Mutating a minibinder against a MarR family regulator

A phenylalanine on a target helix stands out at this site, because side chains from both helices of the binder meet around its ring. The target is a MarR family transcriptional regulator from Hyphomicrobiales, possibly one domain of it, and the binder is a 69-residue minibinder. All structures and outcomes here reflect a computed view of the interface, not a lab measurement.

Target sequence: MADDELPRVDQQVCFALYSTLHAVNKVYAPLLEPLGLTYPQYLVMLVLWEADDITVKAIGERVYLDSGTLTPLLKRLEASGLLARARDPKDERQVRVSLTQKGGDMRASAKTIPGEIARAMGRSPEDLKAVRKELRRIRNALLGKREKPDKPPKAGSRLDPG

Starting binder: GSEEQKEAFAEQRRLMREMDRGFDRAERLFELYERAGGDRRARRRYSREILRIFRKLFYLFRLLAKVQA

Folding the sequences together gives this model.
């Protein structure tokens, strides 16, 4: 059979995921532009607002980006004056990231964003928890990981709802 | 600087509009595919168009990711 047949049901689920991520981006974009942020930049800022002075590797683990993807994003945030990057004095192979005063102060300007997103999704907290749990299970299966309990977060752990 | 950031946000909006059209078209083609029932020739044609749209959306997504980085 030709490979141009309609994708199977599991591939239709992937289309649903693609279109949902697109919708998430569209809702975030007008909220984030006044702050000078794109959505992935905002995810990085969320991590730093909860756990300042951490390694690039730790940021990448929380937002599911490798260092090759994350480095240009961090350079732009640094150029905007929101964070600083420096070699870890205890391990020169590691780069640590810390907020500037401007980056820390921006947290207050972003306080309305979670409420706006919750409103746009129009779902109860219980429904959103169930969606997040199911999306995490799917992501872990696709990445070849076994299901595990959530890590106890200090703050700003995994940002599964997009 | 500031001019580069404005251009990036404008490009982000342009790419998002293009993606909107792709997703809308794919949704209509899924509906046509389902309504075609046992008409295998029509289903193959719709399937090819859907795959073409997926390829375009994947390309647009890559461009958007670079702009958003």
């Amino acid at each position: 059979m030709a490979d141009d047949e309609l994708p199977r049901v599991d591939q239709q689920v992937c289309f649903a995921l693609y279109s949902t991520l697109h919708a998430v981006n569209k809702v975030y974009a007008p909220l984030l532009e006044p702050l000078g942020l794109t959505y992935p930049q905002y995810l990085v800022m969320l991590v730093l607002w909860e756990a300042d002075d951490i390694t690039v590797k730790a940021i990448g683990e929380r937002v599911y980006l490798d260092s090759g993807t994350l480095t240009p994003l961090l350079k732009r945030l640094e150029a905007s004056g929101l964070l600083a990057r420096a070699r870890d004095p205890k391990d020169e192979r590691q780069v640590r990231v810390s907020l500037t005063q401007k980056g820390g102060d921006m947290r207050a300007s972003a306080k309305t964003i979670p409420g706006e997103i919750a409103r746009a999704m129009g779902r109860s907290p219980e429904d959103l928890k169930a969606v997040r749990k199911e999306l995490r299970r799917i992501r872990n299966a696709l990445l070849g990981k076994r299901e595990k309990p959530d890590k106890p977060p200090k703050a700003g752990s995994r940002l599964d709802p997009g | 600087g500031s001019e580069e950031q404005k251009e990036a946000f404008a490009e982000q909006r342009r790419l998002m509009r293009e993606m909107d059209r792709g997703f809308d078209r794919a949704e209509r083609l899924f509906e046509l595919y389902e309504r075609a029932g046992g008409d295998r020739r029509a289903r193959r044609r719709y399937s090819r168009e859907i795959l073409r749209i997926f390829r375009k959306l994947f390309y647009l997504f890559r461009l958007l990711a670079k702009v958003q980085a």

In the starting model, binder F23, A26, E27, F30 and F54 surrounded that phenylalanine, target F15. Each round mutated the best binder so far, called the reference, and was compared with it.

Round 1. With M19F/I50Y/A69G applied, predicted binding to the target was reduced. Binder F19 met target H22 as the methionine had, and binder Y50 only grazed target F15. At the binder's C terminus, G69 kept a backbone hydrogen bond to target Q41 but lost the one to R76, perhaps because glycine made the end more flexible.

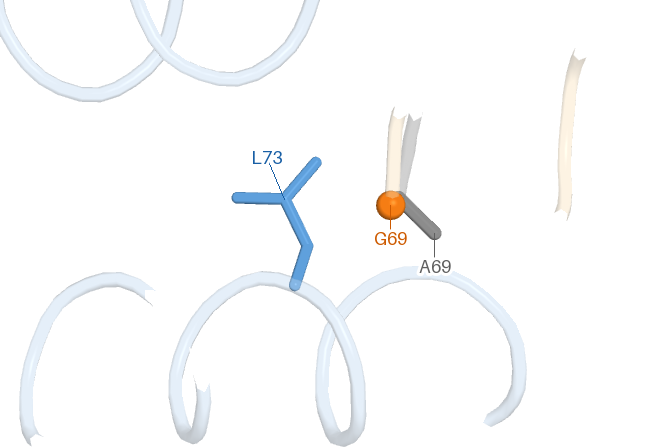
A69G near target L73, with the old side chain in gray, the new in orange and target residues in blue. Each close-up shows one of several predicted models, with close polar atoms joined by dashes; the text goes by what most predictions agree on, which may be fewer bonds.

Round 2. With F9E/K66R, the modelled association seemed to deteriorate sharply. On the binder's first helix, F9 had rested against target E33, G36 and L37. Glutamate reached only E33 and put two negative charges close together, a likely source of repulsion. Binder K66 had only brushed target R76, and arginine made no lasting contact.

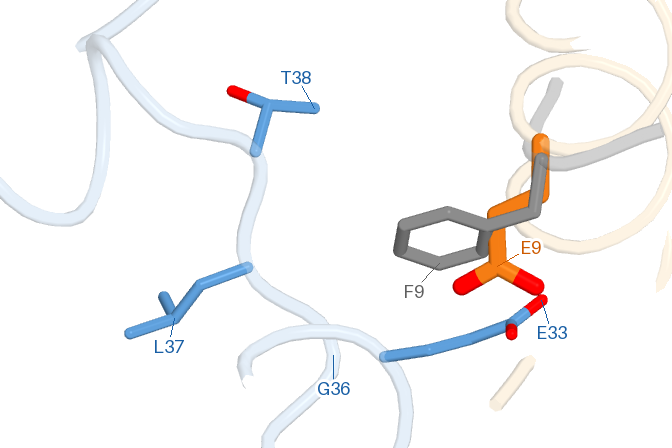
F9E beside target E33, G36, L37 and T38.

Round 3 brought M16F/F54M, which tended to improve predicted binding. Binder F16 lay against the same target residues as the methionine (H22, N25, K26 and A29), and a rigid ring may have filled that surface better. On the second helix, binder M54 kept target F15 and also reached Y18. Either could have supplied the gain, and both went into the new reference.

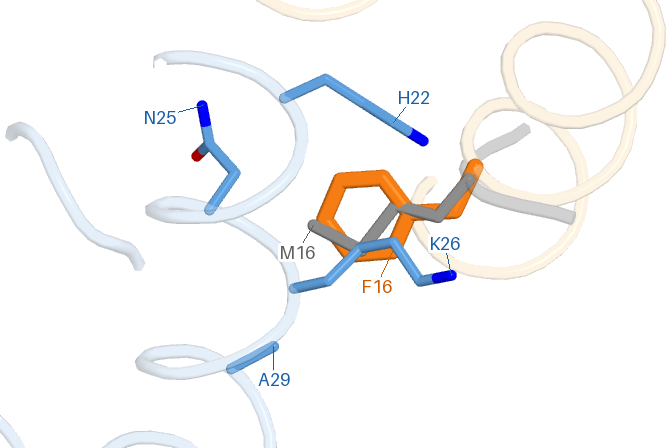
M16F with target H22, N25, K26 and A29.

Round 4 put Y33I/R43K/A65L on the binder, and predicted binding went up against the reference. Binder A65 had lacked a stable partner, whereas leucine reached target P40, T69 and the target's own L65. Burying that largely nonpolar patch is a plausible explanation, though it was not tested alone. Binder I33 kept target P7 but gave up the tyrosine's hold on L6, and binder K43 lost the arginine's faint contact with target D4 and E5. All three were carried forward.

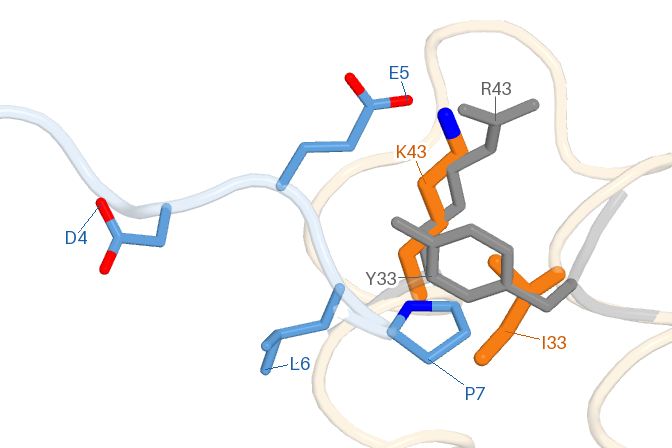
Y33I and R43K near target D4, E5, L6 and P7.

Round 5. Introducing F9N/M19H/A69E greatly lowered the predicted affinity. Binder N9 hydrogen bonded to target E33 but left G36 and L37, which suggests that charge was not the only trouble in round 2. Binder H19 stayed against target H22. Binder E69 exchanged target L73 and a backbone bond to R76 for P72 and a backbone bond to Q41, while binder L65 came off target P40.

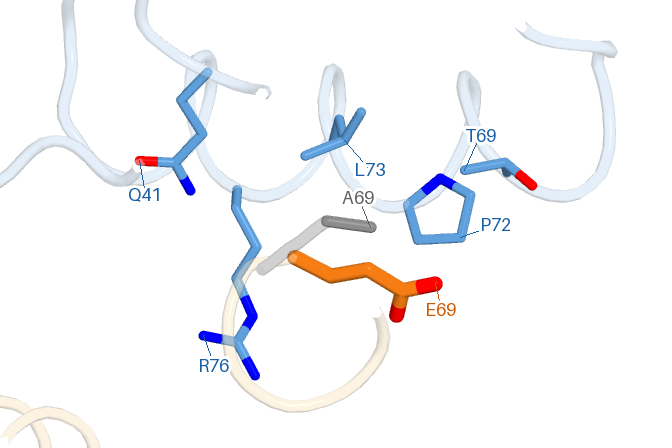
A69E among target Q41, T69, P72, L73 and R76.

Round 6. With A26Y/F30I applied, binding was predicted to weaken. Binder Y26 touched target F15 just as alanine had, so its bulk brought no new partner. Binder F30 had spanned target P7, Q12 and F15, but the shorter, branched isoleucine reached only P7. New contacts from binder I50 and L57 apparently did not compensate.

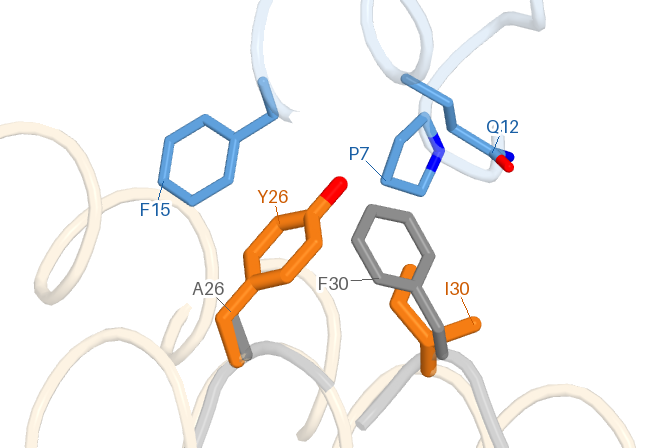
F30I and A26Y with target P7, Q12 and F15.

Round 7. With E27F/Q68F, the computed association seemed to deteriorate badly. Binder position 27 leaned on target F15 with either side chain. Binder Q68, however, had hydrogen bonded to target N25 and, through its backbone, to T38 and Q41, while touching T38 and P40. Phenylalanine kept only the touch on T38, so the loss of that polar network is the likelier cause.

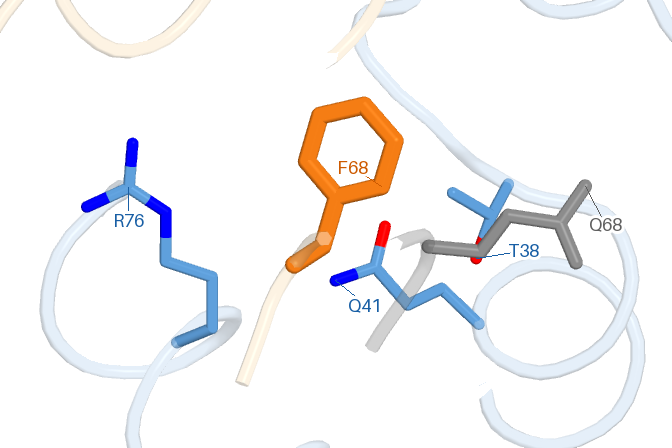
Q68F near target T38, Q41 and R76, with the old binder laid onto the new pose.

Round 8 tried F16M/I33Y/L65A, which tended to worsen predicted binding. All three restored starting residues. Binder M16 retained the ring's neighbours, and binder Y33 regained its hydrogen bond to the backbone of target L6. Binder A65 fell short of target P40, L65 and T69, which fits a useful role for the leucine without separating it from the other reversions.

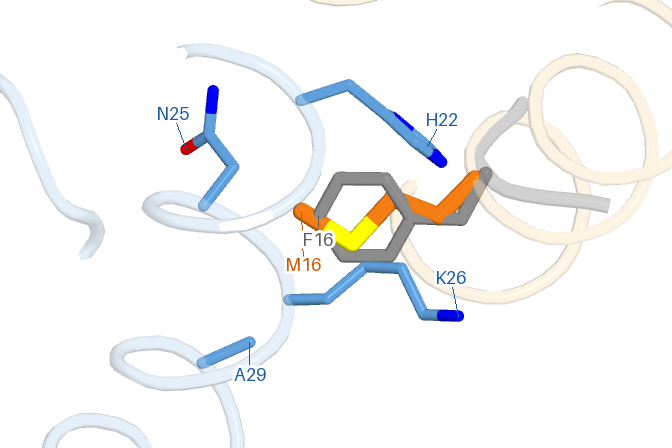
F16M against target H22, N25, K26 and A29.

Round 9 put A10V/I33Y on the binder, and predicted binding was about flat against the reference. Binder position 10 made no steady contact with either residue. Binder Y33 added target L6 and its backbone hydrogen bond with no net benefit, so the reference stayed. This hints that the loss in round 8 came from binder position 16 or 65.

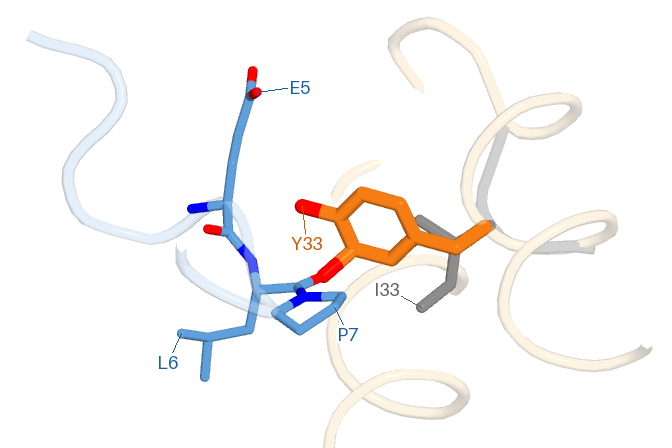
I33Y beside target E5, L6 and P7.

Round 10. Introducing Q5S/D20N/F61Y lowered the expected affinity by a wide margin. Binder D20 had formed a salt bridge with target K26 and a hydrogen bond with H22, while neutral asparagine made only a hydrogen bond to K26. Binder S5 lost the glutamine's bond to the backbone of target G36. These polar losses may have outweighed binder Y61 reaching target Y18 as well as L21.

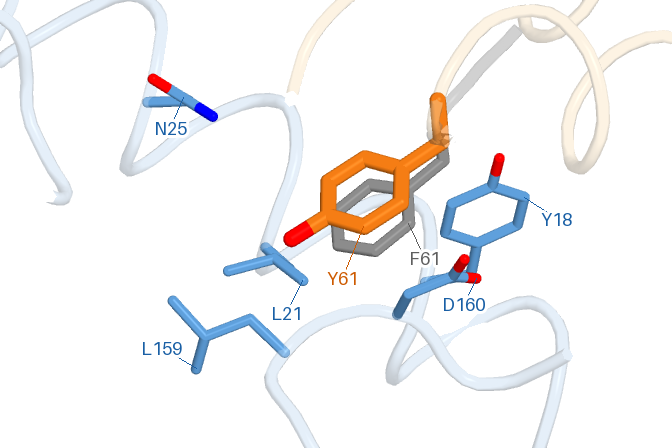
F61Y with target residues including Y18, L21 and N25.

Round 11. With F9L/D20F/F23R applied, predicted binding was severely reduced. The binder could not be placed on the target with confidence, so there were no new contacts to interpret. The mutations removed the ring beside target G36 and L37, the acid paired with target K26, and the ring covering target F15, Y18, S19 and H22. Together, that probably left the first helix with too little support.

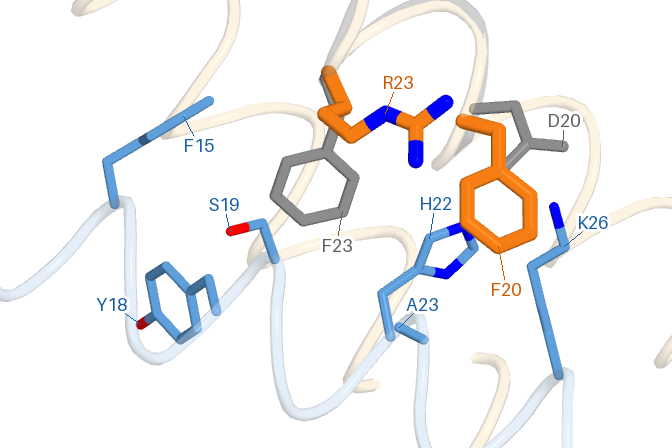
F23R and D20F laid onto the earlier design's pose, near target F15, Y18, S19, H22 and K26.

Round 12. With S47M/Q68F, the modelled association seemed to fall off steeply. Binder M47 met target P7 and Q11, where serine had met L6. Binder F68 again lost the hydrogen bonds to target N25, T38 and Q41. Two large drops with different companion mutations cast suspicion on Q68F, although it was never made alone.

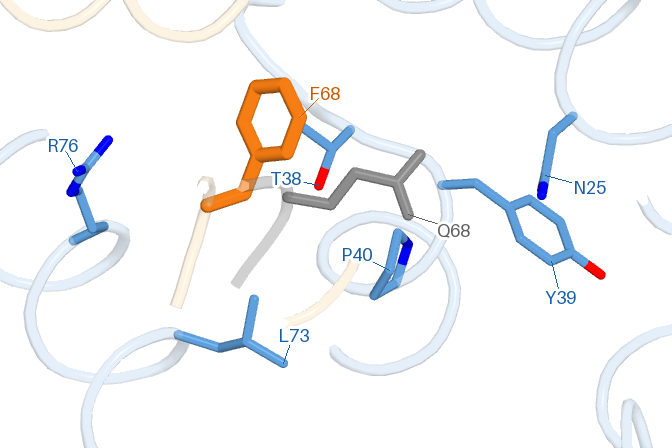
Q68F among target N25, T38, Y39, P40, L73 and R76.

Round 13 brought D20K/F23R/R44Y, which tended to make predicted binding much worse. Binder K20 replaced the acid facing target K26 with a like charge, and hardly reached K26 or H22. Binder R23 kept target F15 and S19 and hydrogen bonded to H22, but lost Y18, and its charge probably suited this aromatic surface poorly. Binder Y44 also gave up the arginine's contact with target D3.

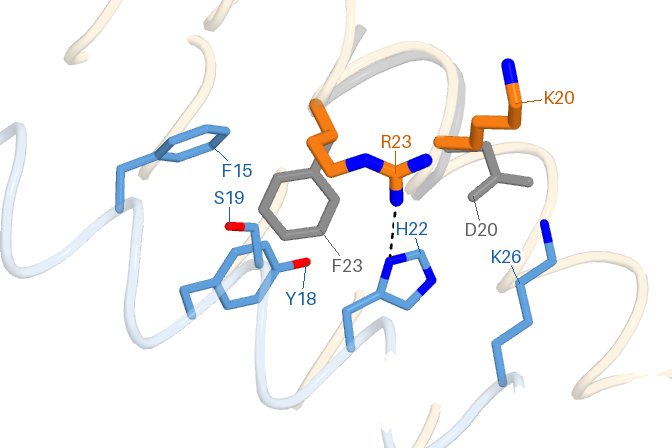
F23R and D20K with target F15, Y18, S19, H22 and K26.

Round 14 put F16Q/I33M on the binder, and predicted binding went down against the reference. Binder Q16 held target H22 and K26 but not N25 or A29, both of which phenylalanine and methionine had covered. A nonpolar side chain may therefore fit better there. Binder M33 could have contributed too, since it left target P7 and only skimmed R8.

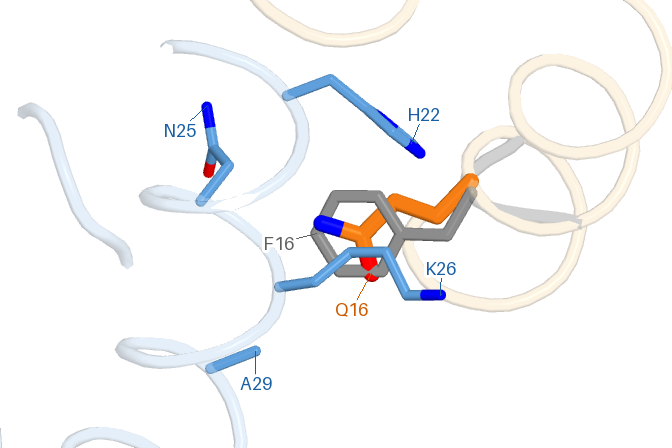
F16Q beside target H22, N25, K26 and A29.

Round 15. Introducing Q5M/I33Y kept the predicted affinity about the same. Binder M5 traded the hydrogen bond to the backbone of target G36 for contact with R76, whose long side chain offers some nonpolar surface. Binder Y33 touched target L6 and P7, this time without a hydrogen bond. The reference was unchanged.

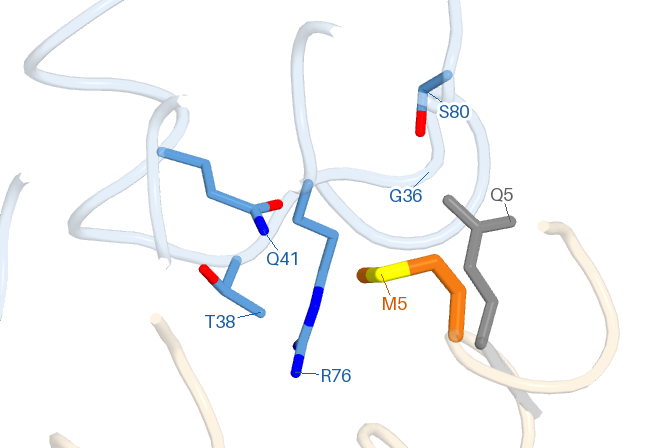
Q5M near target G36, T38, Q41, R76 and S80.

Round 16. With Q5M/L51A applied, predicted binding was enhanced. Binder M5 again lay against target R76, and binder position 51 only grazed target Q11 before and after. Around it, binder F30 gained contact with target Q11, binder S47 made a backbone hydrogen bond to that glutamine, and binder K43 reached target L6. The smaller alanine may have let this region settle closer, though its share cannot be separated from that of Q5M. This pair entered the reference.

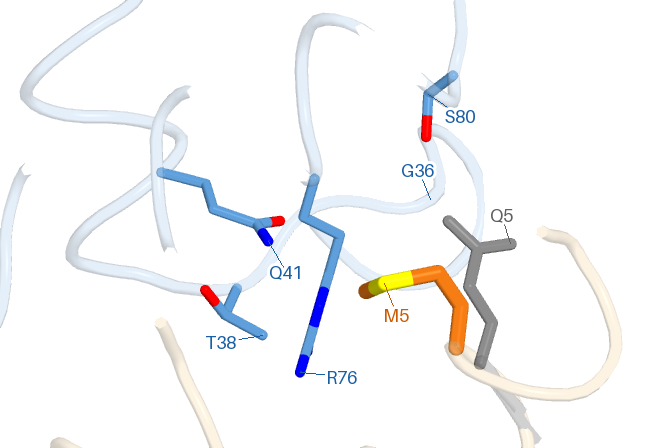
Q5M with target G36, T38, Q41, R76 and S80.

Round 17. With M5Q/I33Y, the computed association seemed to deteriorate. Binder Q5 returned from target R76 to G36, and binder Y33 found no stable partner where isoleucine had touched target P7. Binder S47 also lost its hydrogen bonds to target Q11. Either mutation could be responsible, and the tyrosine's earlier tolerance may have depended on its surroundings.

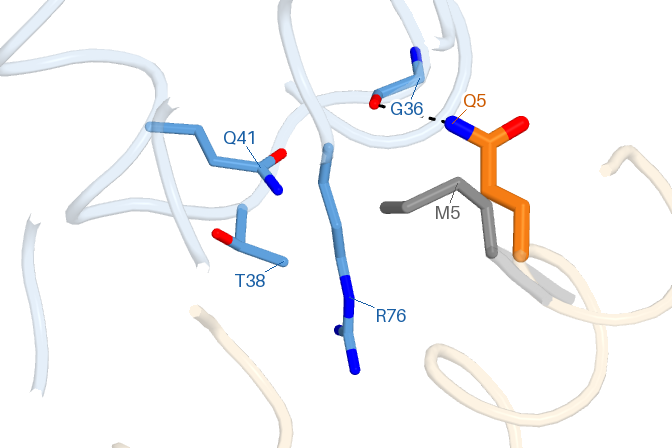
M5Q near target G36, T38, Q41 and R76.

Round 18 tried F16Y/A26W, which tended to worsen predicted binding greatly. Binder Y16 gained a hydrogen bond to the backbone of target N25 but lost A29, and binder W26 spread across target C14, F15 and Y18. Meanwhile, binder D20, R44 and S47 each lost a contact, with target K26, L6 and Q11 respectively. The added bulk may have disturbed the fit of both helices.

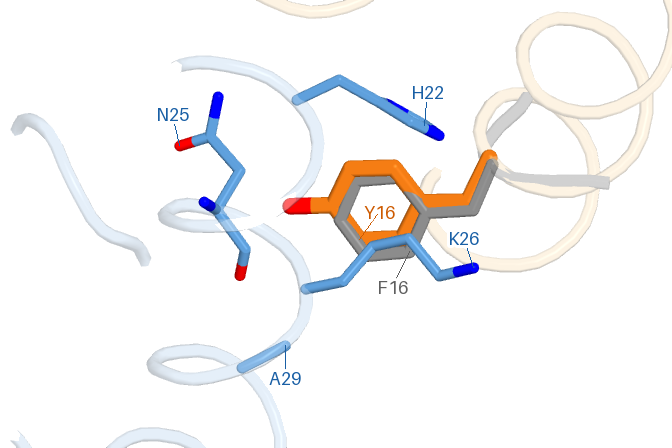
F16Y against target H22, N25, K26 and A29.

The best design overall came from round 16 and carried Q5M/M16F/Y33I/R43K/L51A/F54M/A65L. It was predicted to bind far better than the starting binder, with a confidently modelled interface.

Final binder: GSEEMKEAFAEQRRLFREMDRGFDRAERLFELIERAGGDRRAKRRYSREIARIMRKLFYLFRLLLKVQA

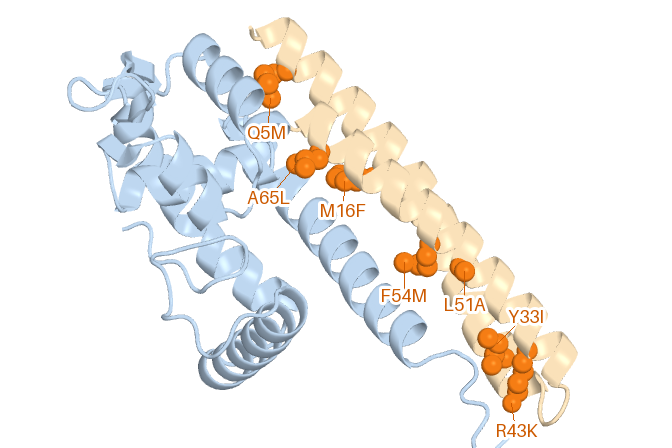
The whole final complex, with the target in pale blue, the binder in pale orange and side chains that differ from the start as orange spheres.

For this target, the predictions favor a row of phenylalanines along the binder's first helix: F9 against target G36 and L37, F16 between target H22 and A29, and F23 and F30 around target F15. On the second helix, they favor flexible, nonpolar M54 by target F15 and Y18, and a leucine at 65 reaching the patch around target P40. Methionine at binder position 5, against target R76, was favored together with alanine at 51. Because mutations always came in groups, each single preference is an inference.

The predictions also favor keeping two polar anchors on the binder: acidic D20 facing target H22 and K26, and Q68 with its hydrogen bonds to target N25, T38 and Q41. On the binder, they argue against polar replacements at 9 and 16, positive charge at 20 and 23, and large rings at 26 or 68, even where the replacement adds a contact of its own.